Student: What surface does the binder cover?

Tutor: A face of strands and neighbouring loops, mixing hydrophobic and charged side chains, on a bilaterian U2A'/phosphoprotein 32 family A C-terminal domain-containing protein. Every structure and outcome here is a computational prediction, not an assay result.

Student: The target sequence is: MVKLSAELIEQAAQYTNPVRDRELDLRGYKIPVLENLGATLDQFDTIDFSDNEIRKLDGFPLLKRLKTLLMNNNRICRVGENLEQALPSLRELILTSNNIQELGDLDPLASVKSLTLLSLLRNPVTNKKHYRLYVINKIPQIHVLDFQKVKLKVGPWLGKLETPPCCDFARLRF

The starting minibinder, 64 residues long, is: MADLPPLKLIHLLGELPRSKESKEEYREAVREISERLGDVFTEDEIDRVASAYPDHYRENPPRR

Structure prediction before any mutation:
Amino acid sequence: MVKLSAELIEQAAQYTNPVRDRELDLRGYKIPVLENLGATLDQFDTIDFSDNEIRKLDGFPLLKRLKTLLMNNNRICRVGENLEQALPSLRELILTSNNIQELGDLDPLASVKSLTLLSLLRNPVTNKKHYRLYVINKIPQIHVLDFQKVKLKVGPWLGKLETPPCCDFARLRF
Amino acid sequence: MADLPPLKLIHLLGELPRSKESKEEYREAVREISERLGDVFTEDEIDRVASAYPDHYRENPPRR
């Protein structure tokens, strides 16, 4: 395991990525804990933490510029309660291939009002009954969930049916 | 699929290998991703993505 030290942050590759954002590349360092991110000097639009061993999405200082977090292939099972305060501009959060297990573990994301795109692909939570409707209802500010647009449903379905009609899915036979 | 530009989608998916060395290898990787997602990119879009990524990521490979 490698400590996420200020020295590591200063030595990591940084560049303008193909979508023209300033990106800090912290992929593949076996980092276990987020810390010391003040050393980024808030100079990045994107930080890529993919392929590490991070367990909690927490430990951020105030990073006003940060819009995109790539967290692919970590071990995240918990989301910090103060994420909105630390990351006021966060728009895109990619948690693909992590370990979030329960629907309620997503509740802290409800306060991140800037969030527009969320991926939870390949997390255990995606197998929970009514997963997609739960997330859309809990985090209504997102427009894209798991790389599919969030479609508006007529109010009676969401307002009167707290669960989607599971029998309709079963009978439709994908 | 979400209505995202192909470069943005590929960037956020994080599935494009950064170790490929030629444009043709990146074209094949992007095409494979498109096919897995239901043929979401045209050949022109595949070419644009493949042209944008290889030099950038070849110079900045993931750590081992």

Each variant is compared with its parent, the best design so far. What do the binder substitutions Ala29Arg and Glu45Asp do?

Tutor: Together they rank far better, giving a new parent. Neither position, in helices 2 and 3 respectively, has a steady target contact before or after, so the contacts don't explain the gain.

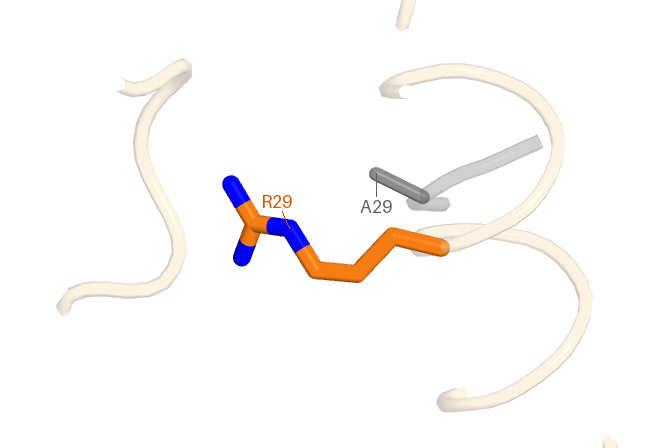
Ala29Arg, with no target residue near enough to draw; close-ups show old side chains gray, new ones orange and target residues blue. Each close-up shows one of several predicted models, with close polar atoms joined by dashes; the description keeps to bonds found in a majority of the models.

Student: What about Lys8Arg, in helix 1?

Tutor: It is predicted to weaken binding greatly. Lysine lies against target Val19 and forms a salt bridge with target Glu92. Arginine keeps the bridge but loses the packing, suggesting that shape matters alongside charge.

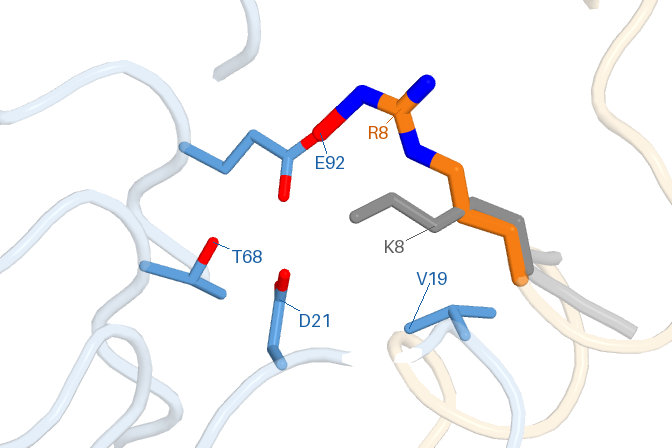
Lys8Arg beside target Val19 and Glu92.

Student: And Gly14Tyr, in the loop after that helix?

Tutor: It ranks better and is carried forward. Glycine only grazes target Asn72, whereas tyrosine rests against it and hydrogen-bonds to target Asp48 and Ser50. A ring tipped with a hydroxyl probably suits this polar patch.

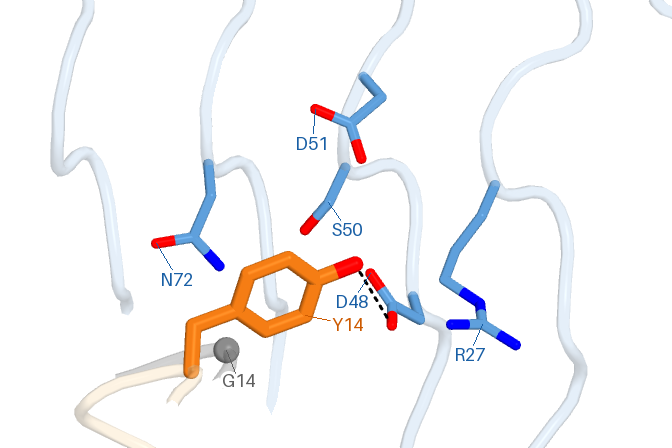
Gly14Tyr with target Asp48, Ser50 and Asn72.

Student: How does Ala2Tyr with His11Trp fare?

Tutor: Far worse than the parent. Binder position 2 loses its backbone hydrogen bond to target Phe147. Tryptophan trades histidine's hydrogen bond to target Glu23 for packing against target Val19, Thr46, Thr68 and Leu70. The added bulk apparently cannot repay those losses, though either substitution could be responsible.

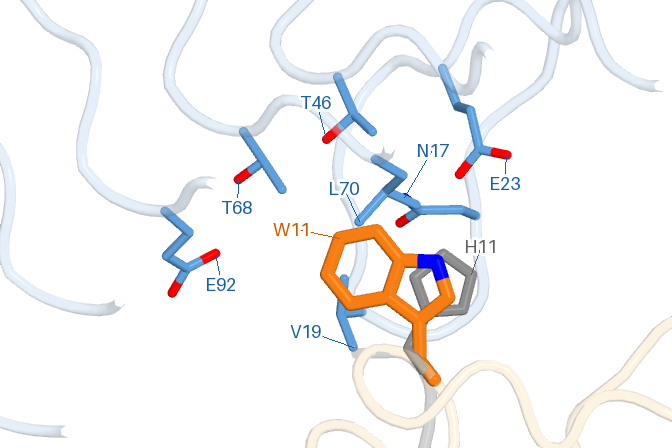
His11Trp among target Val19, Glu23, Thr46, Thr68 and Leu70.

Student: And His11Asn with Tyr57Ile?

Tutor: Predicted binding weakens sharply. Both original residues hydrogen-bond to target Glu23, and neither replacement does. Isoleucine also gives up tyrosine's packing against target Tyr15 and Pro18. The shorter side chains may simply lack the reach.

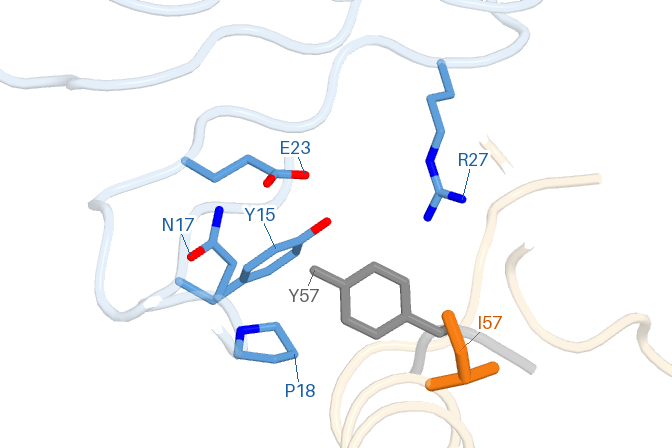
Tyr57Ile near target Tyr15, Pro18 and Glu23.

Student: What happens with Asp3Ala and Lys8Ile?

Tutor: The variant ranks far worse and cannot be placed reliably on the target. In the parent, Asp3 forms a salt bridge with target Lys149, as Lys8 does with target Glu92. Removing those charges plausibly costs the binder its anchoring.

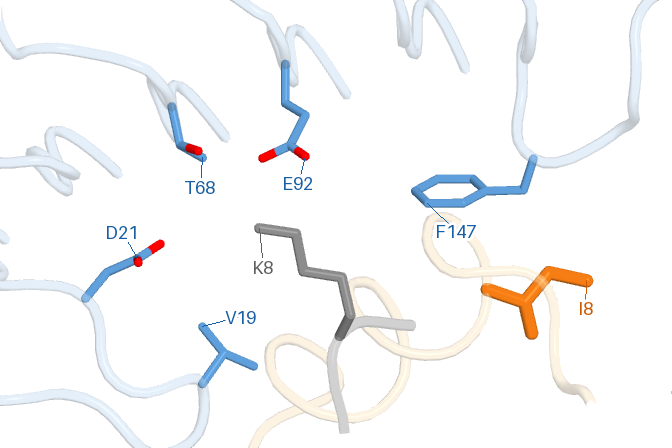
Lys8Ile, overlaid on the parent's pose, near target Val19 and Glu92.

Student: What of the loop substitutions Pro5Ser and Leu16Pro?

Tutor: They rank far worse. Serine brushes target Val19, while position 16 loses its faint touch on target Arg27. The binder shifts, and its first two residues let go of target Phe147 and Val144. Proline restricts the backbone, so removing or adding one may reshape these loops.

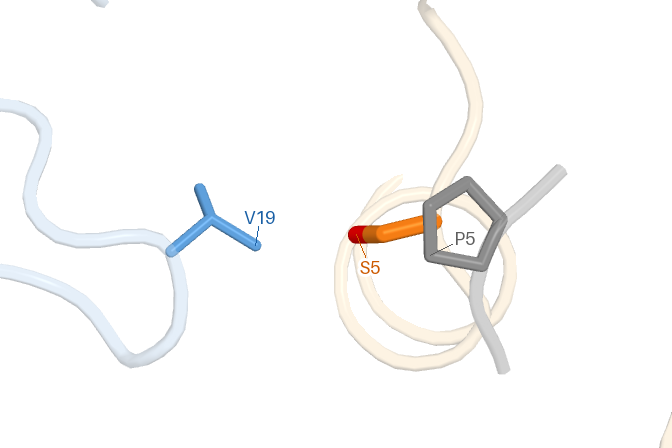
Pro5Ser beside target Val19.

Student: And Lys8Glu?

Tutor: It is expected to weaken binding greatly, and no dependable pose emerges. An acid replacing the lysine that pairs with target Glu92 would probably be repelled.

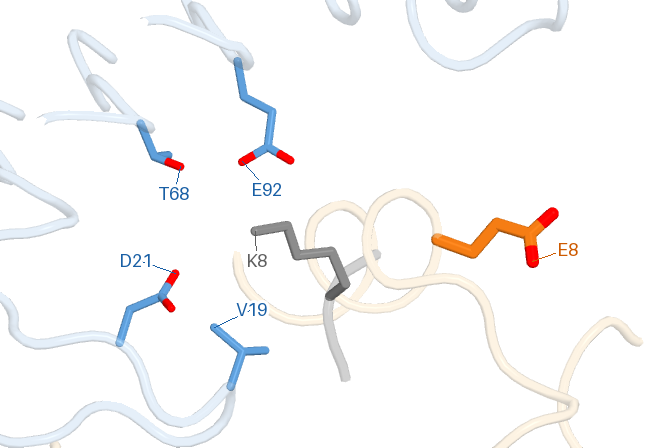
Lys8Glu, overlaid on the parent's pose, with target Val19, Asp21 and Glu92.

Student: What does Arg64Gln do at the binder's C-terminus?

Tutor: The ranking is essentially unchanged, so the parent stays. Arginine sits near the like-charged target Arg122, while glutamine lies against target Tyr29. That looks helpful, but a chain end may be too mobile to matter much.

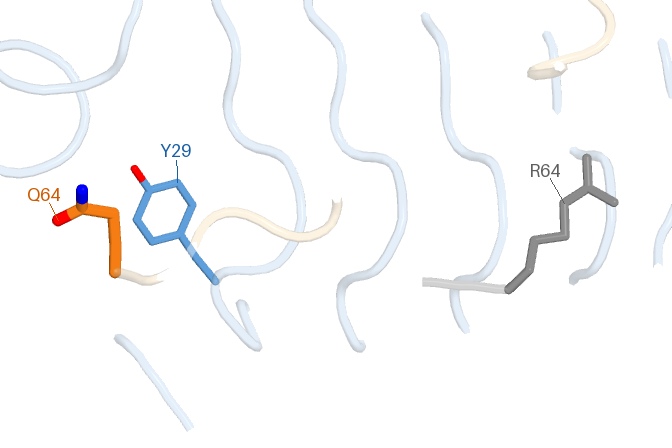
Arg64Gln near target Tyr29, with the parent overlaid on the new pose.

Student: How about Met1Tyr with Ala52Leu?

Tutor: That pair ranks far worse. Methionine's packing against target Phe147 becomes a glancing touch, and position 52, in helix 3, loses its slight contact with target Pro18. Binder Tyr57 also parts from target Tyr15 and Glu23, so the damage may be partly indirect.

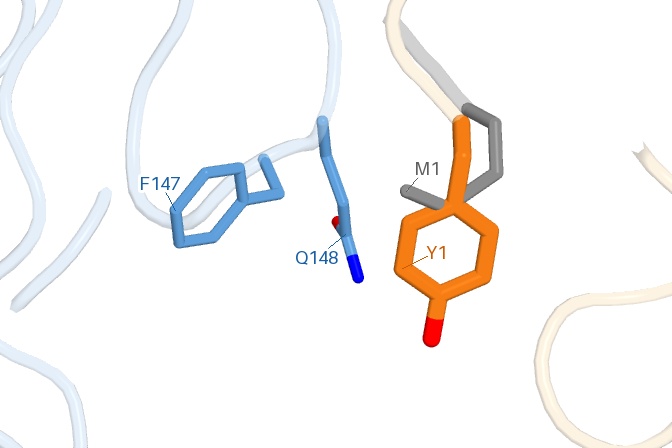
Met1Tyr beside target Phe147 and Gln148.

Student: And Met1Val with Arg48Glu?

Tutor: This variant is predicted to strengthen binding and becomes the parent. Position 1 moves from target Phe147 to Phe169, another hydrophobic partner, and binder Tyr14 gains packing against target Asp51. Position 48, in helix 3, has no steady contact either way, but its charge reversal could act at a distance, so neither substitution gets sole credit.

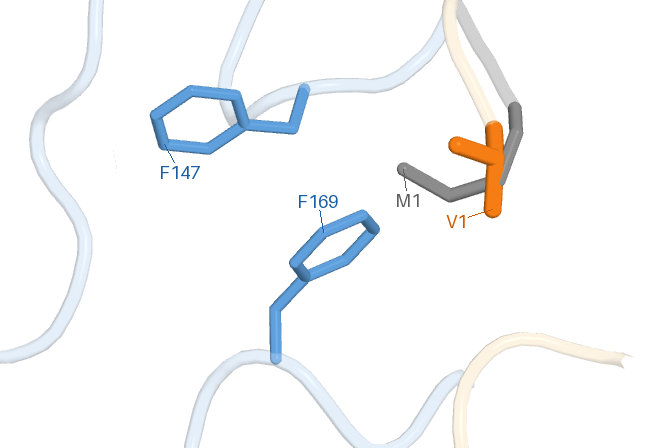
Met1Val with target Phe147 and Phe169.

Student: What does Tyr57Ile do alone?

Tutor: It ranks worse. This loop position again loses its packing against target Tyr15 and Pro18 and its hydrogen bond to target Glu23. The milder drop suggests that His11Asn added to the earlier pair's loss, although the parents differ.

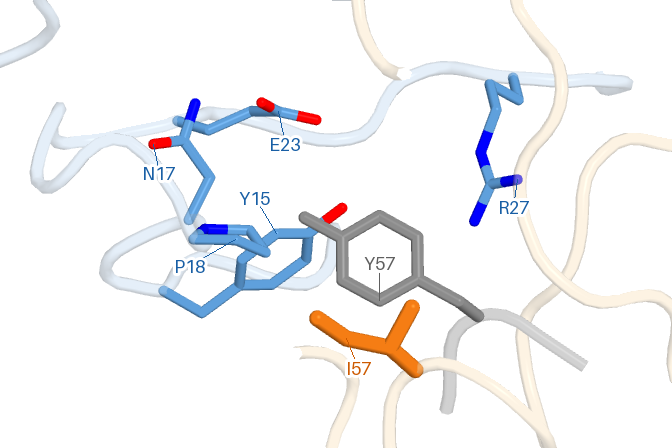
Tyr57Ile with target Tyr15, Pro18 and Glu23.

Student: And Leu9Val, in helix 1?

Tutor: Modelled binding becomes much weaker. Leucine sits against target Phe147, which the shorter valine scarcely reaches. Binder Ala2 also loses its backbone hydrogen bond to that residue, so leucine may help seat the whole N-terminus.

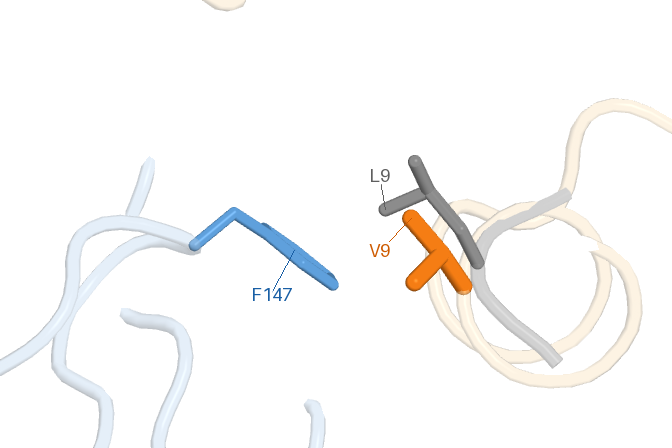
Leu9Val beside target Phe147.

Student: What about Leu7Ile with Pro61Trp?

Tutor: They rank about level with the parent and are not kept. Isoleucine fits more closely against target Pro18 and Val19. Position 61 keeps target Gly28 and exchanges target Tyr29 for Arg27 and Asp51. Binder Tyr57 loses its bond to target Glu23, perhaps cancelling any gain.

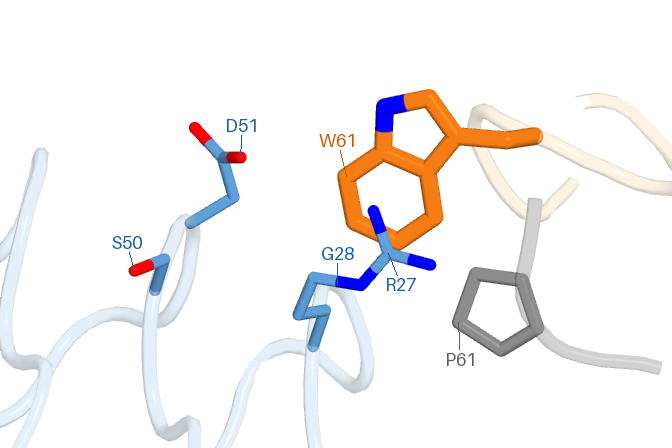
Pro61Trp near target Arg27, Gly28 and Asp51, with the parent overlaid on the new pose.

Student: And Tyr14Ser with Ile33Val?

Tutor: The variant ranks far worse. In this parent, Tyr14 contacts target Arg27, Ser50 and Asn72 and hydrogen-bonds to target Asp51; serine retains only Asn72. In helix 2, valine loses isoleucine's contact with target Leu172, and binder Leu13 parts from target Phe169 and Leu172. Either shortening could contribute.

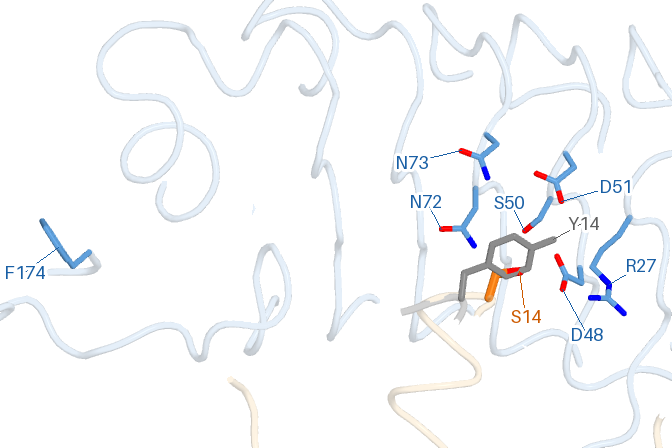
Tyr14Ser among target Arg27, Ser50, Asp51 and Asn72.

Student: What if Leu9Val comes with Arg63Gly?

Tutor: A large weakening of binding is predicted. Valine again only skims target Phe147, and binder Ala2 loses its backbone bond. Glycine removes just faint contacts with target Gly28 and Lys30. Given its effect alone, Leu9Val is probably explanation enough.

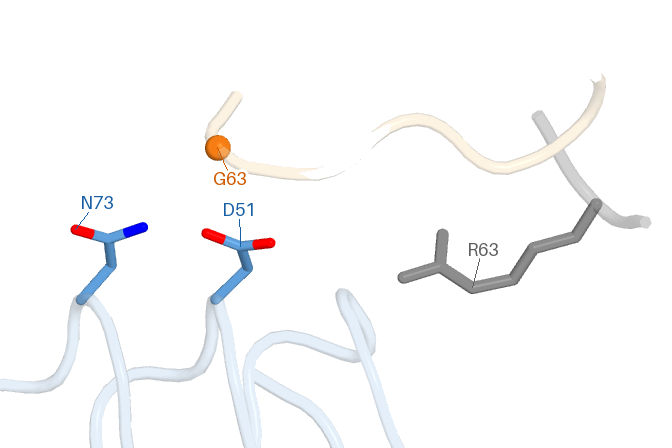
Arg63Gly with target Asp51 and Asn73, the parent overlaid on the new pose.

Student: How do His11Tyr and Tyr14Lys fare?

Tutor: They rank far worse. Binder Tyr11 hydrogen-bonds to target Asn17 and Glu23 and adds packing, but binder Tyr57 loses its own bond to Glu23. Lysine forms a salt bridge with target Asp48, yet gives up the ring's contacts and approaches the positive target Arg27. Those costs may outweigh the new interactions.

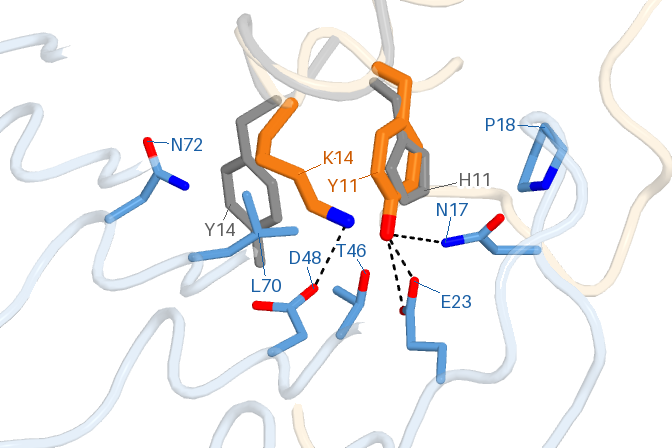
Tyr14Lys and His11Tyr with target Asn17, Glu23, Asp48 and Leu70.

Student: Which design ranks best overall?

Tutor: The one carrying Met1Val, Gly14Tyr, Ala29Arg, Glu45Asp and Arg48Glu. It ranks far better than the start, with a confidently predicted interface. Its sequence is: VADLPPLKLIHLLYELPRSKESKEEYRERVREISERLGDVFTEDDIDEVASAYPDHYRENPPRR

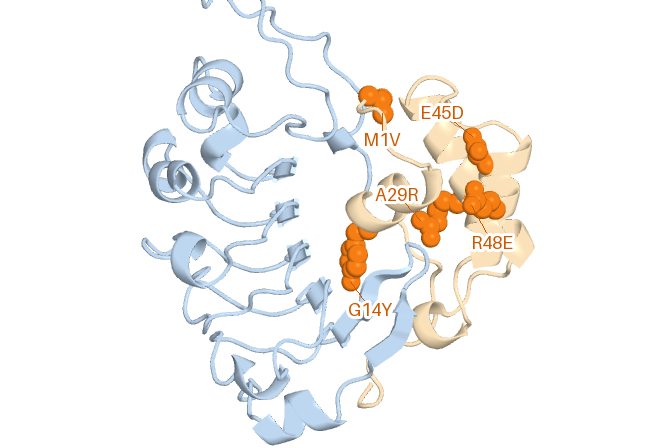
The final complex, target pale blue and binder pale orange, with side chains that differ from the start as orange spheres.

Student: So what does this target want from a binder?

Tutor: The predictions favor hydrophobic side chains long enough to cover its nonpolar patch. Binder Leu9, Leu12 and Leu13 gather around target Phe147, which also hydrogen-bonds to the backbone of binder Ala2. Binder Val1, Leu13, Ile33 and Leu37 extend that cover across target Phe169 and Leu172. Among these, only Leu9 is probed by a lone substitution.

They also favor well-matched polar partners: lysine at binder position 8 for target Glu92 and Val19, histidine at 11 for target Glu23, tyrosine at 14 for the patch around target Asp51, and tyrosine at 57 for target Tyr15, Pro18 and Glu23. The case for histidine rests on paired substitutions, as does the unexplained gain from Ala29Arg and Glu45Asp.

On the binder, they disfavor replacing Lys8, even with arginine, shortening Leu9, losing the ring at 14 or 57, and changes that unseat the N-terminus. Extra bulk shows no predicted benefit in variants that sacrifice existing hydrogen bonds.